Minibinder variants against ribosomal protein bL17

The binder covers a largely helical surface of the large ribosomal subunit protein bL17 from Deinococcus geothermalis, along with neighbouring strands and a loop. Alanines and a leucine give this surface a nonpolar patch, while arginines and lysines make its surroundings positively charged. All structures and outcomes here come from a structural model, so they are plausible predictions that no measurement has checked.

Target sequence: MRHGKAGRKLNRNSSARVALARAQATALLREGRIQTTLTKAKELRPYVEKLITTAKGGDLHARRLIARDIHDKDVVRKVMNEVAPRYAERQGGYTRILRVGTRRGDGVTMALIELV

Starting binder, 87 residues: DEEADPNTEDGRENRRERLEESTPIFVKFLEDQDIEVSPEGEAVIRALIRQQQARNGGRDFTDDDYYVLAMKITRAVRAVVRAEAAQ

The two are predicted to dock like this:
Amino acid sequence: MRHGKAGRKLNRNSSARVALARAQATALLREGRIQTTLTKAKELRPYVEKLITTAKGGDLHARRLIARDIHDKDVVRKVMNEVAPRYAERQGGYTRILRVGTRRGDGVTMALIELV
Amino acid sequence: DEEADPNTEDGRENRRERLEESTPIFVKFLEDQDIEVSPEGEAVIRALIRQQQARNGGRDFTDDDYYVLAMKITRAVRAVVRAEAAQ
């Protein structure tokens, strides 16, 4: 049963990129900080801050929305019970990005993104 | 999208393609986090991809499969890096 190896399978990299962004957001919310490239940190910031804003709703609906993106149940609990309440009096600005140097092989700017 | 039966020749070829397609994605993901991927680290990545394929019956990876793999691979490769640095 050999079917065409058409471009259907070649376009799955964008699905992987979304999932990997979710994994980085999970790590940031769990650890409070992660290291990545400056470009990735800038892309990650609005995504994570949207998750935190959503979690500030504090109810089951908010928790279910967070759980759609964050599959680690301990992290979902931490976001709902610890992270979001920390920012109850703030609108945005929950993260900061700090440049931490350049990577040797290709000179890419590396950054630390962390919860404030 | 029509998927091959995982136990046929076409299904085995699809799993092989998925392994070769996915491995560099995770290597880049780790390198972008300043995690070195040695030959041993890459072998671990490949083993975890095969393990996930076995768990999902050899079907194409969903977003959730990629998510689970990213978490497992990061932990495992960091352990390899720590072990190699201790030598």

The starting binder meets the target mainly through helices 1 and 3. On helix 1, F26 and F29 lie against target L20, while E31 and D32 reach the target's strands. On helix 3, Y67 and M71 cover target A23 and T26. Each variant is made from the incumbent, the best design so far, and compared with it.

1. D64->Y changes a helix 3 aspartate that forms a salt bridge with target R22 and rests against target H71. The calculation finds little difference, and the starting design remains the incumbent. The tyrosine keeps the H71 contact, and binder D63 takes over the bridge to R22. Binder E17 also pairs with target K5, and binder Y66 meets target S15. These additions may offset the bridge given up at position 64.

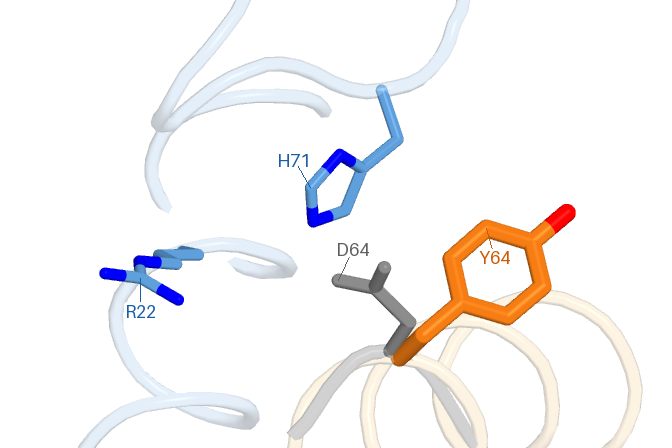
D64->Y beside target R22 and H71, with the old side chain in gray, the new one in orange and target residues in blue. In every panel, a dashed line is a polar contact in that particular model; the text goes by what most predictions agree on, which may be fewer bonds.

2. E2->D shortens an acidic residue in the binder's N-terminal loop that has no lasting contact with the target. The prediction is essentially unchanged, and E2 stays. The aspartate finds no steady partner either, as might be expected of a conservative change outside the interface. Elsewhere, binder K28 comes near the similarly charged target K40.

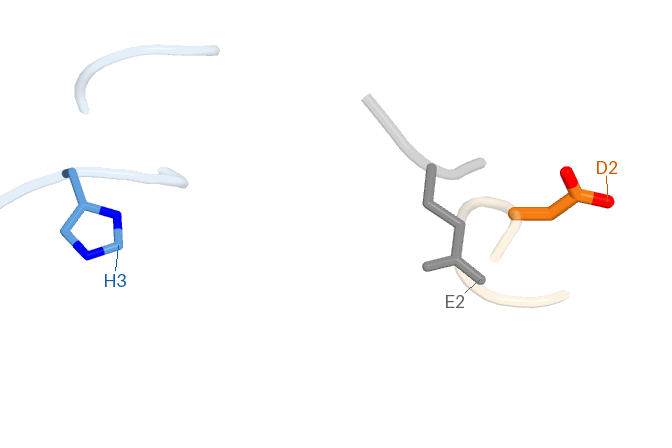
E2->D, shown with target H3.

3. D32->S alters a helix 1 residue that lies against target T37, makes backbone hydrogen bonds with target T36 and T37, and forms a salt bridge with target R103. The result is a large predicted loss, and the mutation is dropped. The model can no longer place the binder reliably, so there are no new contacts to read. Serine may offer too little to hold this part of the helix against the strand.

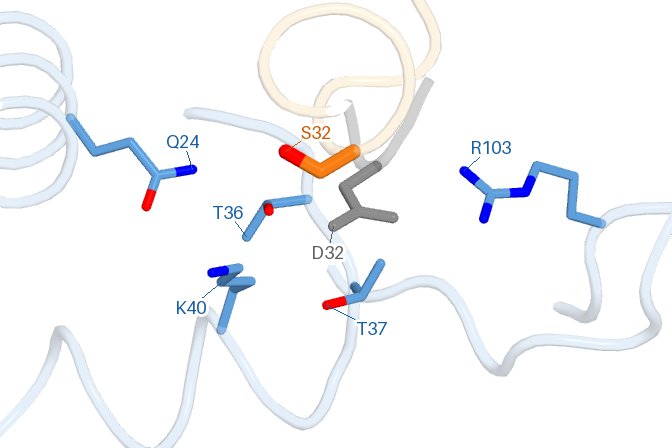
D32->S among target Q24, T36, T37, K40 and R103.

4. D34->G removes the side chain of a loop residue just after helix 1, where the aspartate leans on target M110. The calculation favors this variant, and it becomes the incumbent. Glycine only grazes target Q35 and M110, so added contact does not explain the gain. It may let the backbone turn more easily out of the helix, or spare the cost of holding a charge against a nonpolar methionine.

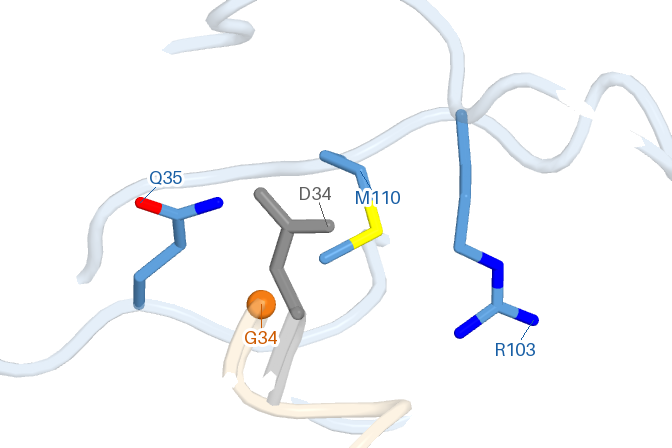
D34->G with target Q35, R103 and M110.

5. D32->L puts a nonpolar side chain in place of the aspartate, which in this incumbent lies against target T37, bonds to it backbone to backbone, and pairs with target K40 and R103. It is strongly disfavored by the calculation, and D32 is retained. As with serine, no dependable binding arrangement emerges. Leucine probably gives up the charge pairing without supplying a useful contact in return.

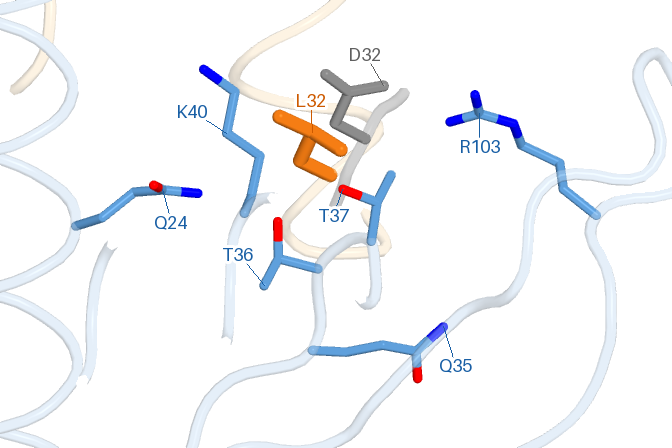
D32->L among target Q24, Q35, T36, T37, K40 and R103.

6. D1->G strips the side chain from the binder's first residue, which has no stable partner on the target. The variant comes out about level with the incumbent and is not kept. Glycine likewise makes no lasting contact. Binder I25 loses its contact with target A16, at no evident cost.

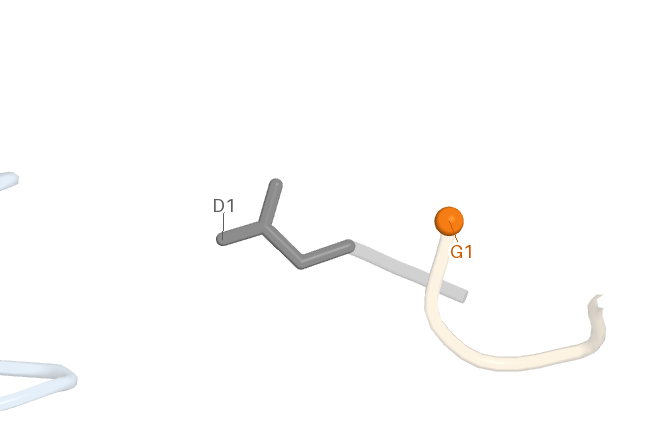
D1->G, with the old binder laid onto the new pose and no target residue near enough to draw.

7. E2->D returns, now in the G34 background, where the glutamate still has no regular target contact. There is neither a clear predicted gain nor a loss, so the incumbent stands. The aspartate also stays free of the target, suggesting that the length of this acidic side chain matters little.

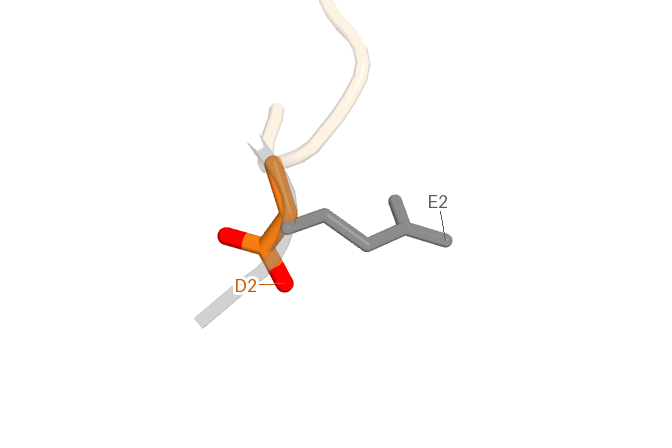
E2->D, with no target residue within drawing distance.

8. T8->S takes a methyl group from a binder loop residue that does not steadily engage the target. The calculation is indifferent, and T8 remains. Serine adds no contact, and exchanging small hydroxyl side chains here probably leaves the binding surface as it was.

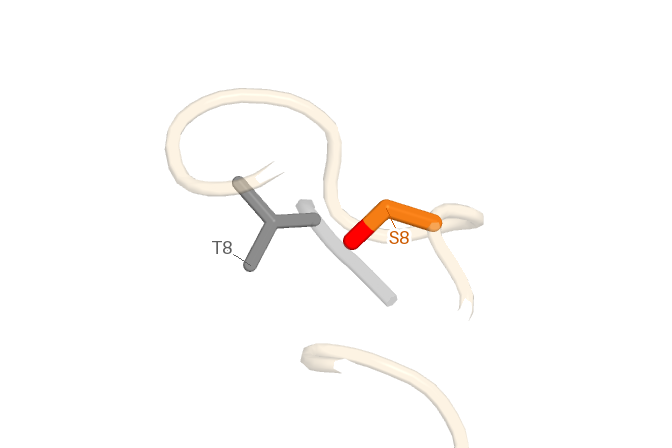
T8->S, with no part of the target close enough to show.

9. D60->T removes a negative charge from the loop before helix 3, where the aspartate just brushes target R12. The predicted effect is negligible, and the mutation is not carried forward. Threonine has no persistent target contact. The original touch is presumably too light in this incumbent to be missed.

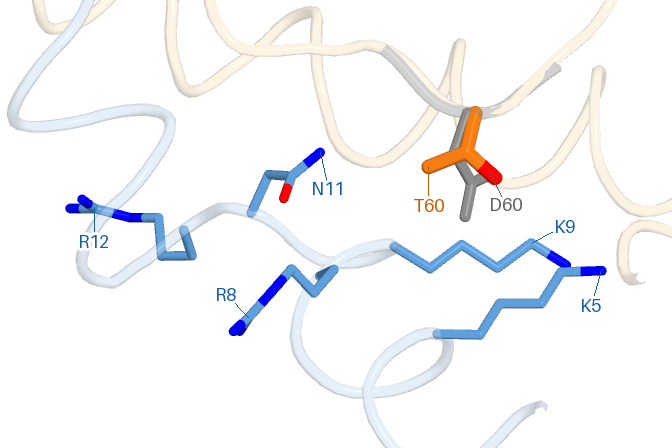
D60->T with target K5, R8, K9, N11 and R12.

10. D64->Y is made again, this time alongside G34, replacing an aspartate that is salt-bridged to target R22. It brings a predicted gain, and the incumbent now carries G34 and Y64. The tyrosine lies against target H71, a reasonable partner for an aromatic ring. The same contact gave no advantage in variant 1, but there the aspartate already touched H71, whereas here the contact is an addition. That difference may explain why the background matters.

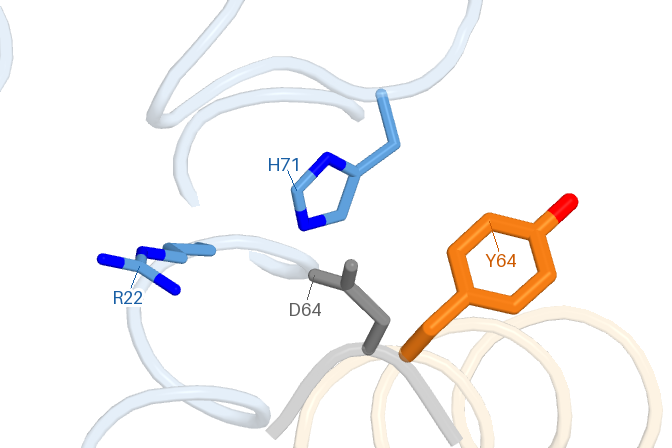
D64->Y in the G34 background, beside target R22 and H71.

11. D1->W places a bulky aromatic residue at the binder's N-terminus, where the aspartate has no sustained contact with the target. The calculation disfavors it heavily, and D1 stays. Tryptophan makes no steady contact either, so the contacts do not explain the result. Since glycine was tolerated here, loss of the charge alone is an unlikely cause.

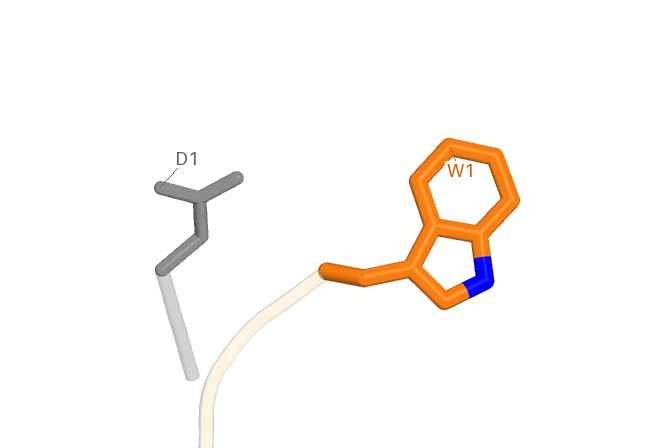
D1->W, with the old binder superimposed on the new pose and no target residue close enough to appear.

12. A70->V enlarges a helix 3 residue that lightly touches target L20 and A23. A large predicted loss follows, leaving the incumbent in place. Valine presses against L20, but binder D63 loses its hydrogen bond to target S15. Binder Y67 also loses its contact with target R22 and its hydrogen bond to target T26. The branched side chain seems to act as a wedge where the helices need to approach closely.

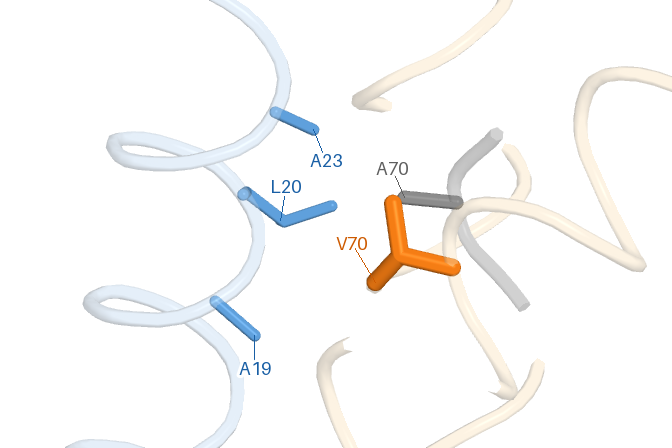
A70->V facing target A19, L20 and A23.

13. E31->K reverses the charge of a helix 1 residue whose backbone hydrogen-bonds to target R103. This variant is strongly disfavored by the calculation and is set aside. The backbone bond survives and binder Y66 gains contact with target A19, while binder Y67 loses its hydrogen bond to the backbone of target H71. A likely cause is electrostatic, since the mutation brings a positive charge toward an already basic surface.

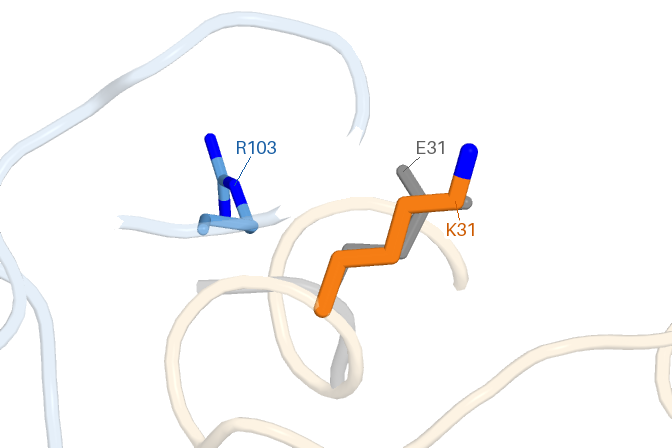
E31->K next to target R103.

14. D63->E lengthens a helix 3 side chain that hydrogen-bonds to target S15 and forms a salt bridge with target R22. The calculation favors it, and E63 joins G34 and Y64 in the incumbent. Glutamate keeps the bridge, hydrogen-bonds to target H71, and lies along target V18, A19, R22 and H71. Elsewhere, binder D60 meets target R12 and binder Y66 meets target S15, while binder E21 parts from target K9. The extra methylene probably provides reach and packing surface while preserving the charge.

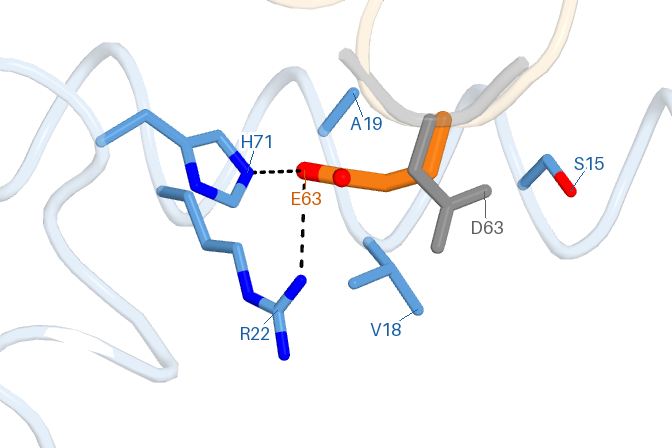
D63->E among target S15, V18, A19, R22 and H71.

15. D32->W puts a large ring system in place of the aspartate that contacts target T36 and T37 and pairs with target R103. The prediction is roughly even, and the incumbent keeps D32. Tryptophan preserves the backbone bond with T37 and settles against target L20 and K40. The R103 bridge goes, as do binder F26's contact with L20 and binder Y67's hydrogen bonds to target T26 and H71. The broad ring may compensate through packing that serine and leucine cannot supply.

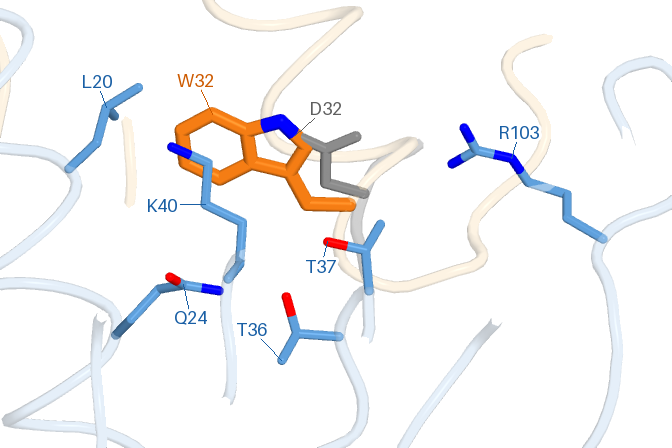
D32->W among target L20, Q24, T36, T37, K40 and R103.

16. I25->L moves the branch point of a helix 1 side chain that only skims target A16 and L20. The calculation shows no real preference, so I25 is kept. Leucine makes fuller contact with L20. Binder F26 and F29 already cover that residue, which may leave little to gain.

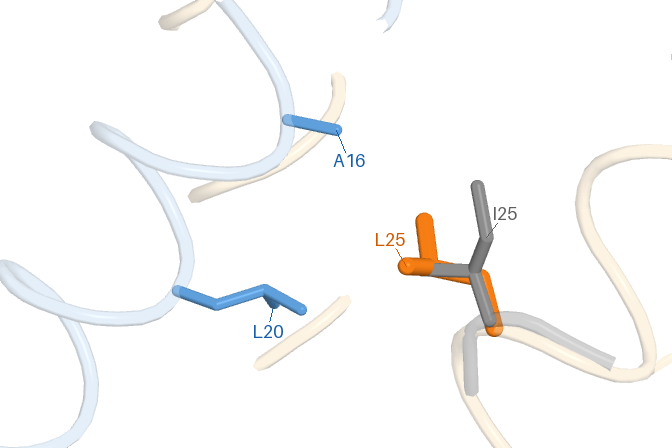
I25->L near target A16 and L20.

17. Q33->H introduces a ring at the end of helix 1, where glutamine makes glancing contact with target Q24, Q35, T36 and M110. The predicted loss is large, and Q33 stays. Histidine rests against Q24 and hydrogen-bonds to it, and binder E21 regains contact with target K9. However, binder F29 separates from Q24 and binder M71 from target T26. The new bond appears to come at the expense of packing on both binder helices.

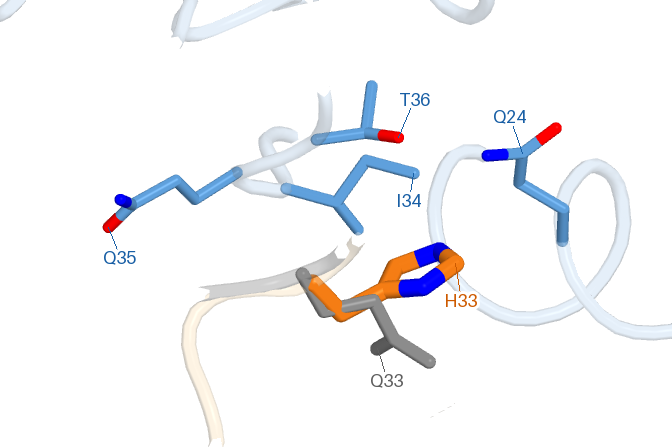
Q33->H with target Q24, I34, Q35 and T36.

The best design overall is variant 14, which carries D34->G/D63->E/D64->Y. The calculation favors it over the start by a wide margin and models its interface with confidence.

Final binder sequence: DEEADPNTEDGRENRRERLEESTPIFVKFLEDQGIEVSPEGEAVIRALIRQQQARNGGRDFTEYDYYVLAMKITRAVRAVVRAEAAQ

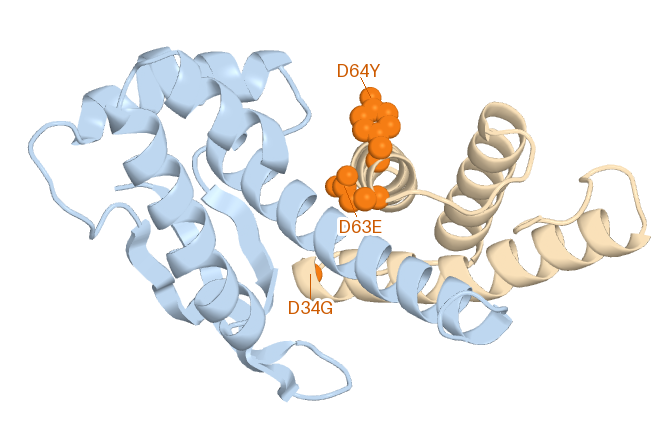
The whole final complex, with the target in pale blue, the binder in pale orange and the changes D34->G/D63->E/D64->Y as orange spheres.

Against this target, the predictions favor a nonpolar centre bordered by acidic residues. Binder F26 and F29 cover target L20, binder Y66 lies over target R12, S15 and A16, and binder Y67 and M71 cover target A23 and T26. These positions were not varied, so the case for their aromatic and nonpolar side chains rests on modelled contacts. Around them, binder E21 and D60 pair with target R12, and D60 also with target R8, although its charge was dispensable in an earlier incumbent.

On helix 3, the calculation prefers glutamate at 63 to span target R22 and H71, tyrosine at 64 against H71 when G34 is present, and a small alanine at 70. At the end of helix 1, it prefers glutamate at 31, glutamine at 33 and glycine in the loop at 34. Position 32 appears to need a residue that supports the backbone bond to target T37, either aspartate with its salt bridge or tryptophan with its broad packing. The predictions argue against serine or leucine at 32, lysine at 31, histidine at 33, valine at 70 and, for reasons that remain unclear, tryptophan at 1.